The surface that this binder covers is mostly one helix near the target's C-terminal end, where a strip of nonpolar side chains runs beside a cluster of charged ones, with loops at the margins. The target is a sporadic carbohydrate cluster protein of the TIGR04323 family, from Rhodospirillales, and the sequence shown may be one domain of it. The binder is a helical miniprotein of 77 residues. Nothing here is measured: the structures are predictions, and every verdict on binding is drawn from them.

Target sequence: MSCQQVLRNKQVSNAKGYIGYNGARPMITGRAPQHIQNLVIRDYCRKRTLAFKLSASEYAMPHCYMMLDKLLDEIASHDGIVMYSMFMLPSRRQRRRDIYTRILAAGASLHAAVEDLSLSCGQDVERWEDILSVHTLTLNNHLPDALQRKHRDGPG

Starting binder: SKPPTDEEILIARAVGNGPNIIKQLEEGGDDEAKDYLRRFQEWTKLWNAGVLNDEQVQQFLKLIARVLSFLQRKAKR

Folding the sequences together gives this model.
Amino acid sequence: MSCQQVLRNKQVSNAKGYIGYNGARPMITGRAPQHIQNLVIRDYCRKRTLAFKLSASEYAMPHCYMMLDKLLDEIASHDGIVMYSMFMLPSRRQRRRDIYTRILAAGASLHAAVEDLSLSCGQDVERWEDILSVHTLTLNNHLPDALQRKHRDGPG
Amino acid sequence: SKPPTDEEILIARAVGNGPNIIKQLEEGGDDEAKDYLRRFQEWTKLWNAGVLNDEQVQQFLKLIARVLSFLQRKAKR
């Protein structure tokens, strides 16, 4: 199913709508209050003409995705999920790929409001994973030892 | 005039660490490392010249992802 075809099928409000997904855990983009996260999510939906329903909030516990999993169990009832940020996704690649598979199998879409990105097909999955991978591999504490050794030699 | 995309920010970060990436690829010595080195240097030239369109930016980020993953696997062994 083409990315464009999935999005166009959602241009007319016809029952399901989109669920916002926010959380209290710190992210690489900083810590935003949940009401700010929801404003950003709603603005994303408005700009894209997505019918916003309501938001679900993820628990603050580290590595907890209970609310995301619940939304995925119910995904057939929604057109998609609008996350505040793509960096709210689990750190493990396989767990992220399971999330994408569940969403796409339902004919739904995933969105990242801060990053202004959408995911509705396999090409989008590859794009999202490239972004997440480079981000992870360019963090100082996650760089290979060889890449990090340059920083040990000096201030620059 | 518009703000850079996340892809562009990440590319800039990787290119800024380019000498270190190039050094590690040179130390790899195998054909795969040599191919990544050639491709990374070619795309970096185009990036620095400011001539990549949006689709090419996505392609360069894909290459960077593969290069960094390759170097990570080499370092773990």
């Amino acid at each position: 199913m083409s990315c464009q075809q999935v999005l166009r099928n959602k241009q007319v409000s016809n029952a399901k709508g989109y669920i916002g997904y926010n959380g209290a855990r710190p992210m690489i983009t900083g810590r935003a209050p949940q009401h700010i996260q929801n404003l950003v999510i709603r603005d994303y939906c408005r700009k894209r003409t997505l019918a916003f329903k309501l938001s679900a909030s993820e628990y603050a516990m580290p590595h907890c995705y209970m609310m995301l999993d619940k939304l995925l169990d119910e995904i057939a009832s929604h057109d998609g999920i609008v996350m505040y940020s793509m960096f709210m996704l689990p750190s493990r690649r396989q767990r992220r790929r399971d999330i994408y598979t569940r969403i796409l199998a339902a004919g739904a879409s995933l969105h990242a409001a801060v990053e202004d990105l959408s995911l509705s097909c396999g090409q989008d999955v590859e794009r999202w994973e490239d972004i997440l991978s480079v981000h992870t591999l360019t963090l100082n504490n996650h760089l290979p030892d060889a890449l990090q050794r340059k920083h040990r030699d000096g201030p620059g | 005039s518009k703000p850079p995309t996340d892809e562009e920010i990440l590319i800039a970060r990787a290119v800024g660490n380019g000498p270190n990436i190039i050094k590690q690829l040179e130390e790899g010595g195998d054909d795969e490392a040599k191919d990544y080195l050639r491709r990374f240097q070619e795309w970096t030239k185009l990036w620095n010249a400011g001539v990549l369109n949006d689709e090419q930016v996505q392609q360069f980020l894909k290459l960077i992802a593969r290069v960094l993953s390759f170097l990570q696997r080499k370092a773990k062994r």

Two binder helices meet this surface. On helix 1, Asp6 lies against the target's Glu115, Glu7 pairs with Arg127, Leu10 rests on Ile131, Val134 and His135, and Arg13 hydrogen-bonds to Thr138. On helix 3, Gln58 and Lys62 face the charged cluster, while Leu61, Ile64, Leu68 and Gln72 follow the target's strip from Ile131 to Leu137. Each step alters the best design so far, called the incumbent, and is judged against it.

The first step combines N20F and A75M, and computed binding goes down sharply. Neither Asn20 on binder helix 1 nor Ala75 on helix 3 has a lasting contact with the target beforehand, and the variant cannot be placed reliably. Both changes add nonpolar bulk, but the contacts do not explain the loss.

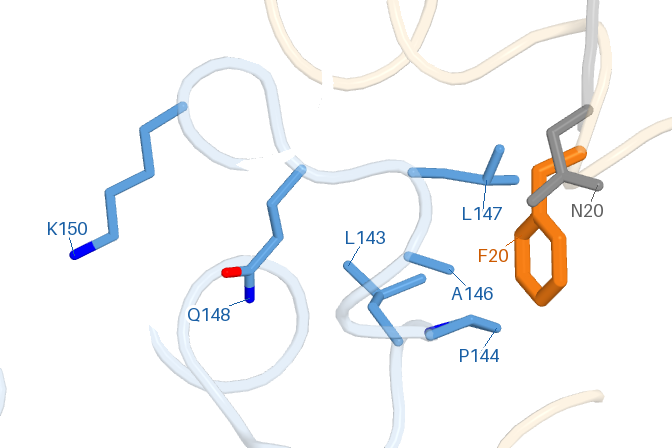
N20F near the target's Leu143, Pro144 and Leu147, with the old side chain gray, the new one orange and target residues blue. These views use one predicted model apiece and draw its polar contacts as dashes; the text goes by what most predictions agree on, which may be fewer bonds.

E7K together with L68P ranks far worse, leaving no dependable model of the complex. Lysine puts a positive charge where the binder's Glu7 had a salt bridge to the target's Arg127. Proline removes the leucine that rests on the target's Leu137 and, lacking a backbone amide hydrogen, tends to disrupt a helix. Either change could be enough.

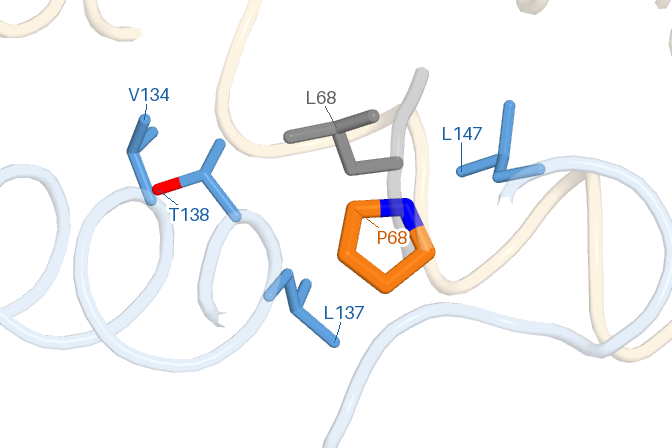
L68P, laid onto the earlier design's pose, beside the target's Val134, Leu137 and Thr138.

Made alone, E7Y is predicted to be very harmful. The binder's glutamate offers its charge to the target's Arg127 and its carbon stem to Ile131, whereas the tyrosine variant finds no convincing position. A bulky, neutral ring probably cannot serve both neighbors.

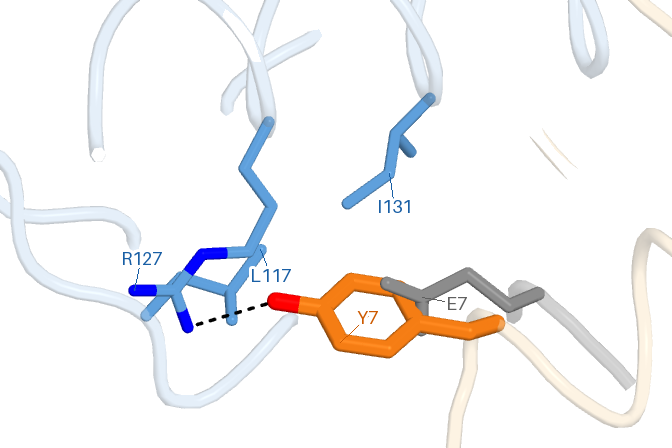
E7Y with the target's Leu117, Arg127 and Ile131.

With L61H and A65Y, both on helix 3, the design ranks far worse. The binder's Leu61 nestles against the target's Asp130, Ile131 and Val134, and Ala65, one turn along, only grazes the same target helix. The variant's placement is uncertain. A polar ring may suit the leucine's site poorly, and tyrosine may be too large for the alanine's, but the effects cannot be separated.

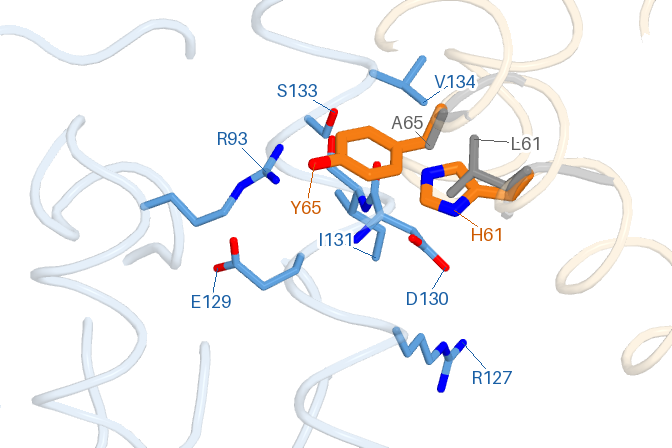
A65Y and L61H, overlaid on the earlier pose, facing the target's Asp130, Ile131, Ser133 and Val134.

The next step pairs I21F with A65L, and computed binding falls steeply. Ile21 on binder helix 1 makes no regular target contact, while Ala65 brushes the target's Asp130, Ser133, Val134 and Leu137. No clear binding mode remains. Leucine may prop the facing helices apart, although phenylalanine could also disturb the binder's own fold.

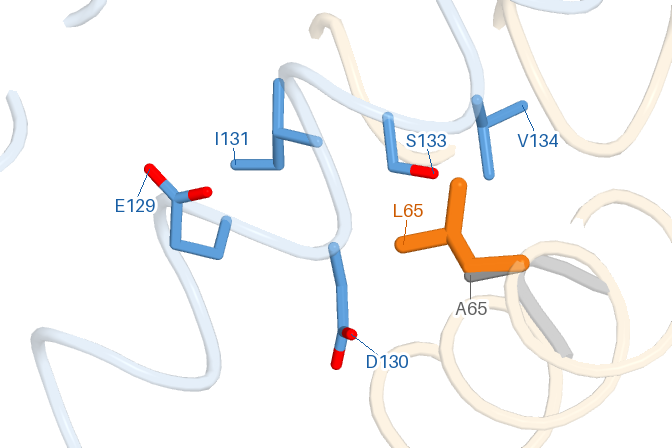
A65L, set on the earlier pose, near the target's Asp130, Ser133 and Val134.

L10A ranks far worse. Leu10 reaches from binder helix 1 to the target's Ile131, Val134 and His135, and with alanine the two chains have no well-defined arrangement. A methyl group cannot fill the space of a leucine, so the likely cost is lost nonpolar packing in the middle of the interface.

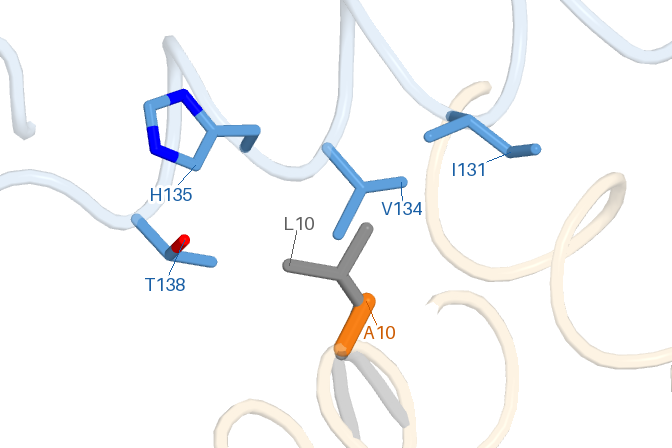
L10A, superimposed on the earlier pose, opposite the target's Ile131, Val134 and His135.

E7Q and Q24M are jointly predicted to be very harmful, and the complex becomes uncertain. Glutamine keeps the shape of the binder's Glu7 but lacks the charge that attracts the target's Arg127. Since Gln24, farther along helix 1, has no persistent target contact, the missing charge is the more obvious suspect, though it is not tested alone here.

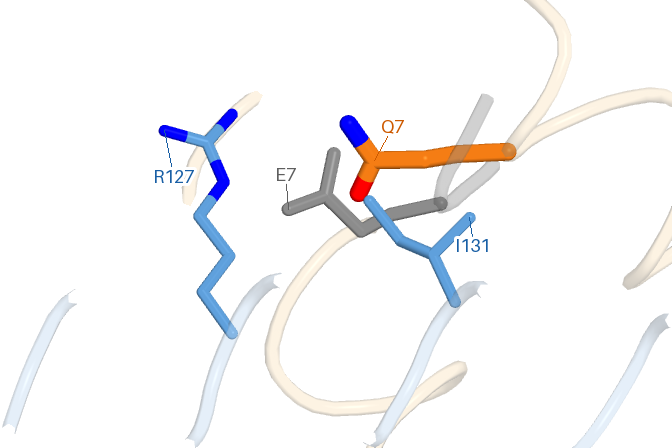
E7Q beside the target's Arg127 and Ile131.

When the same positions receive E7D and Q24H, computed binding again drops a long way, with no trustworthy placement. Aspartate keeps the charge but is one methylene shorter, which may compromise both the bridge to the target's Arg127 and the contact with Ile131. Histidine may contribute too. Still, all the variants at binder position 7 fit a need for both negative charge and reach.

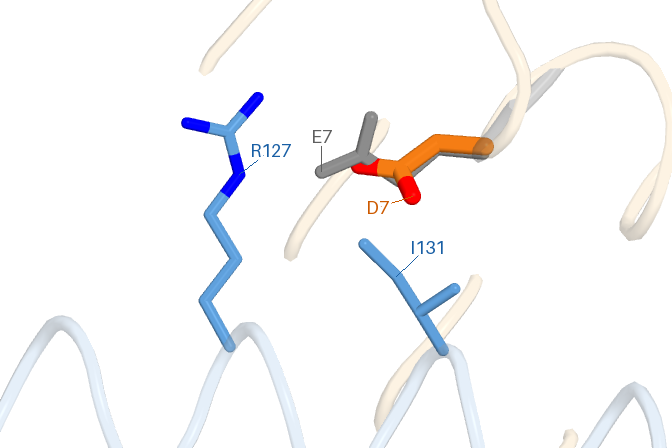
E7D, laid onto the earlier pose, with the target's Arg127 and Ile131.

R77Q ranks far better and becomes the incumbent. This is the binder's C-terminal residue, in a loop, and neither arginine nor glutamine keeps contact with the target. The change removes a positive charge, but no direct interaction accounts for the gain.

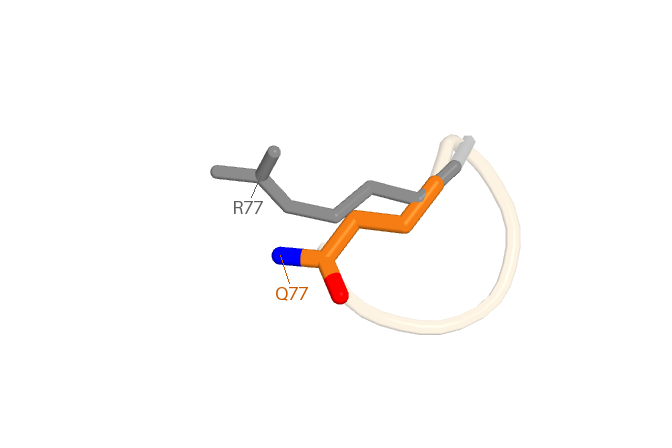
R77Q, with the old binder laid onto the new pose and no target residue near enough to draw.

On this new background, K62S is predicted to be harmless, ranking about level, and the incumbent stays. The binder's Lys62, paired with the target's Glu126 in the starting design, now forms a salt bridge with Asp130. Serine makes a hydrogen bond to that aspartate instead, and the binder shifts on the surface. This particular salt bridge therefore seems replaceable.

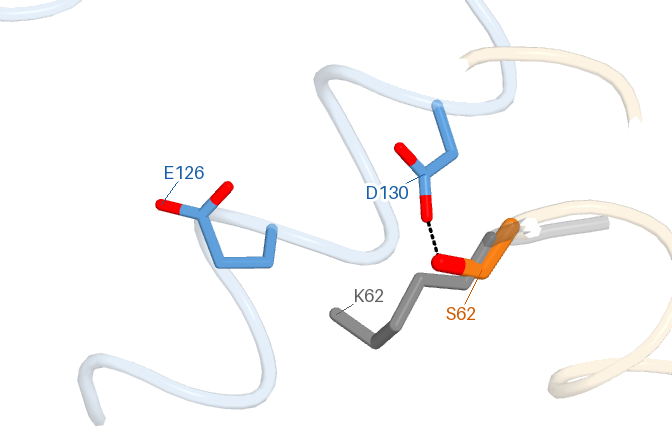
K62S next to the target's Glu126 and Asp130.

Q58M sends computed binding far down. Gln58 on binder helix 3 lies against the target's Arg127, and the methionine variant has no settled position. The two side chains are similar in size, which suggests that the polar amide matters beside the charged arginine, even though no hydrogen bond between them is identified.

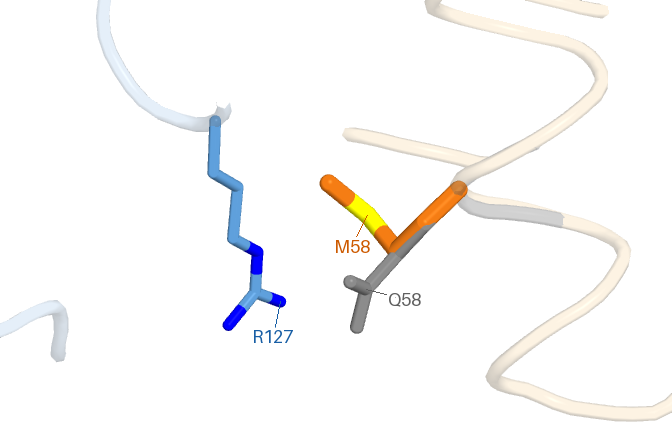
Q58M, overlaid on the earlier pose, beside the target's Arg127.

The step to R13T also ranks far worse. Arg13 on binder helix 1 both leans on the target's Thr138 and hydrogen-bonds to it, while the variant yields no credible complex. Threonine is probably too short to span the gap, and its branching near the backbone is less comfortable in a helix.

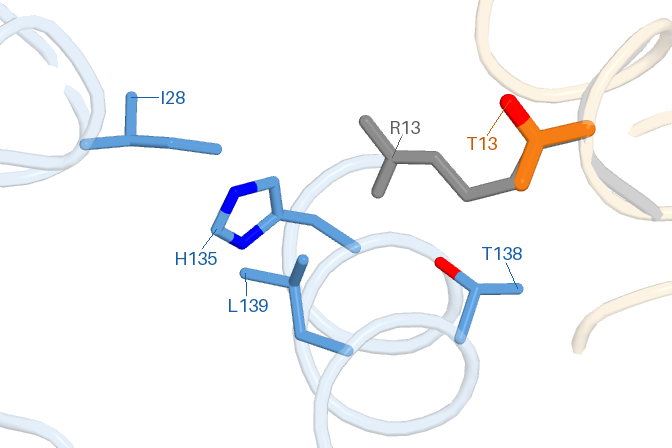
R13T, set on the earlier pose, with the target's His135, Thr138 and Leu139.

A65K is predicted to be very harmful. In the incumbent, the binder's Ala65 sits directly against the target's Asp130. Lysine might seem a natural partner for that acid, yet the variant cannot be positioned with confidence. Lack of room is the plausible reason, and it agrees with the earlier pairs that put tyrosine or leucine here.

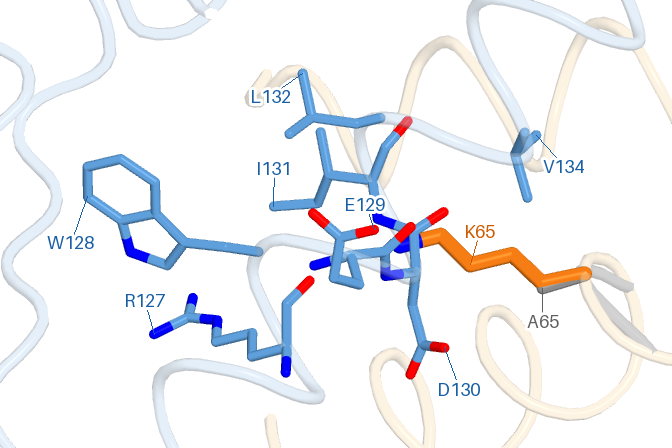
A65K, superimposed on the earlier pose, near the target's Glu129, Asp130 and Val134.

With P19D, computed binding goes down. Position 19 on binder helix 1 has no sustained target contact as either proline or aspartate. Elsewhere, the binder's Lys62 loses its salt bridge to the target's Asp130. That hints at an indirect effect but is an incomplete explanation, since K62S trades the same bridge for a hydrogen bond at no evident cost.

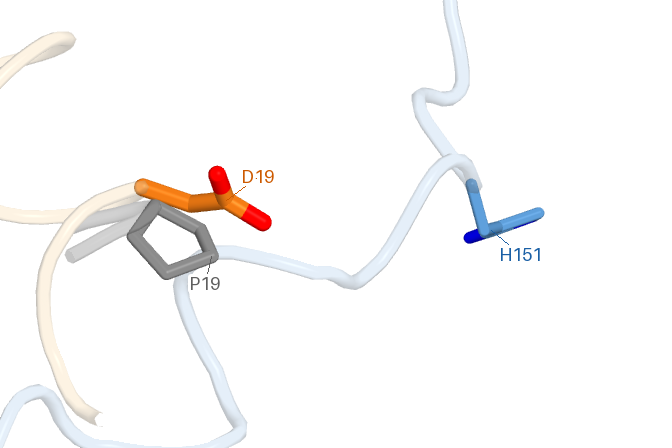
P19D and the target's His151.

L61P ranks far worse, and the model no longer seats the binder reliably. The change removes the leucine's contacts with the target's Asp130, Ile131 and Val134 and puts a proline inside binder helix 3. Lost packing would fit the earlier histidine variant as well, and backbone distortion may add to it here.

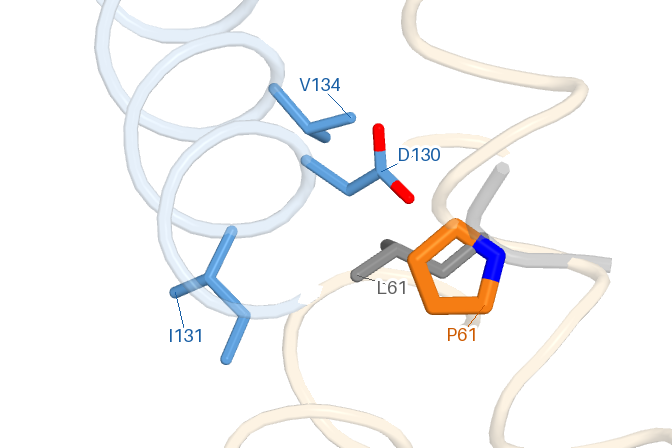
L61P, laid onto the earlier pose, facing the target's Asp130, Ile131 and Val134.

After I64L, computed binding goes down by a wide margin. Ile64 on binder helix 3 fits against the target's Val134, whereas leucine hardly reaches it and the binder moves. The two residues are isomers, differing in where the side chain branches, so this site appears to select for shape as well as nonpolar character.

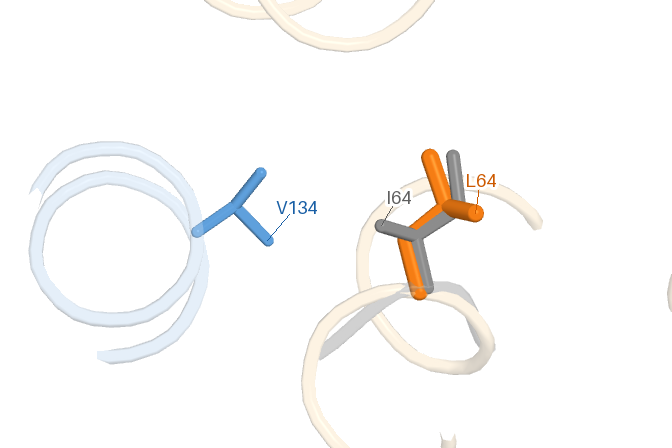
I64L opposite the target's Val134.

N17Q with G28I is predicted to be helpful, and both helix 1 changes are carried forward. The binder's Asn17 only skims the target's Leu143. Glutamine, one methylene longer, hydrogen-bonds to the backbone of the target's Thr138 and lies against Thr138 and Asn141. Binder position 28 has no stable target contact before or after. The new contacts point toward Gln17, but replacing a flexible glycine could also steady the helix, so the credit belongs to the pair.

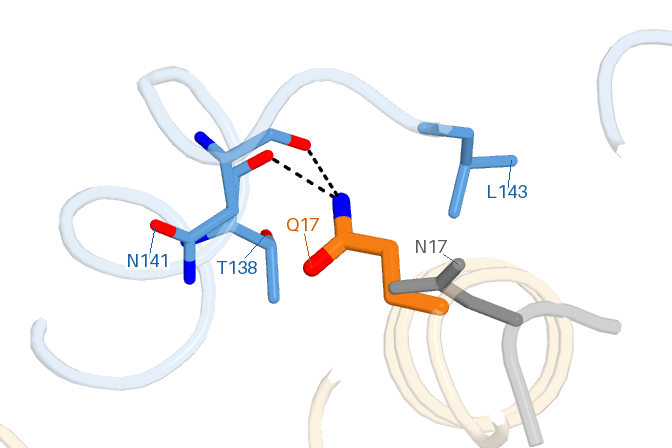
N17Q among the target's Thr138, Asn141 and Leu143.

With D6I the design ranks better, and it takes over as the incumbent. Asp6 on binder helix 1 holds a negative charge close to the target's Glu115, which is also negative. Isoleucine still touches Glu115 and adds contacts with the target's Phe87 and Ile131, while the binder's Asn20 comes to rest on Leu143. The gain probably reflects both relief of repulsion and a wider nonpolar contact.

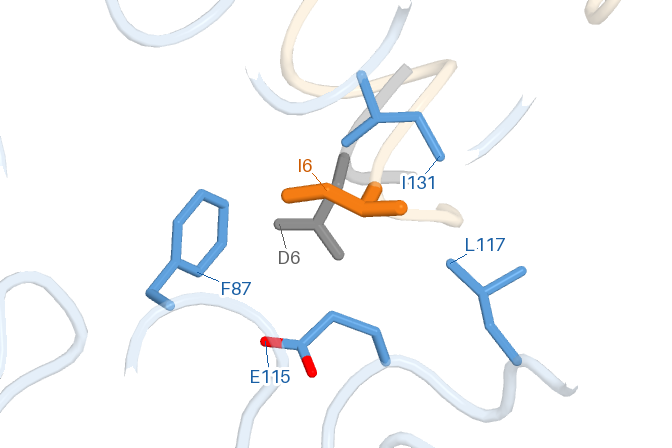
D6I with the target's Phe87, Glu115, Leu117 and Ile131.

The best design overall carries D6I, N17Q, G28I and R77Q. It ranks far better than the start, and its interface is predicted with confidence.

Final binder: SKPPTIEEILIARAVGQGPNIIKQLEEIGDDEAKDYLRRFQEWTKLWNAGVLNDEQVQQFLKLIARVLSFLQRKAKQ

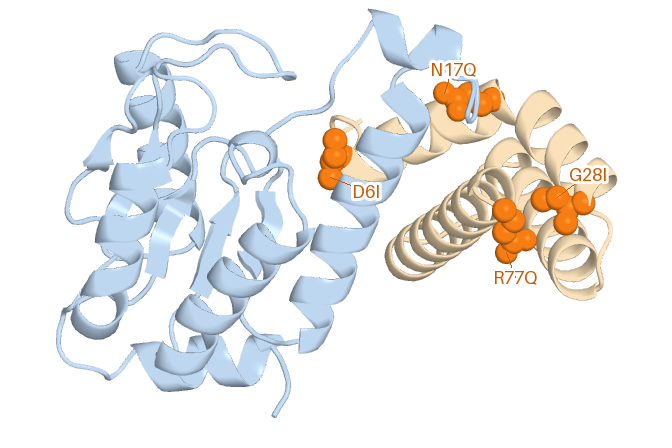
The whole final complex, with the target pale blue, the binder pale orange and the side chains that differ from the start as orange spheres.

The predictions favor a binder that covers the target's Ile131, Val134 and Leu137 with closely fitted aliphatic side chains. In the binder these are leucines at 10, 61 and 68, isoleucine in preference to leucine at 64, and an isoleucine at 6 that extends the patch to the target's Phe87. The case for Leu68 is less direct, as it is changed only in a pair. Binder position 65, close against the target's Asp130, appears to need a small side chain.

Around that core, the models favor polar residues of sufficient reach: the binder's Glu7 and Gln58 at the target's Arg127, Arg13 at the target's Thr138 and His135 (its hydrogen-bond partner in the final design), and probably Gln17 at the Thr138 backbone. Binder position 62 accepts lysine or serine, and glutamine is preferred to arginine at 77 for reasons the contacts leave open. The predictions argue against an acid facing the target's Glu115, against shortening the binder's Leu10 or Arg13 or replacing its Glu7, and against bulk at position 65 or proline within helix 3.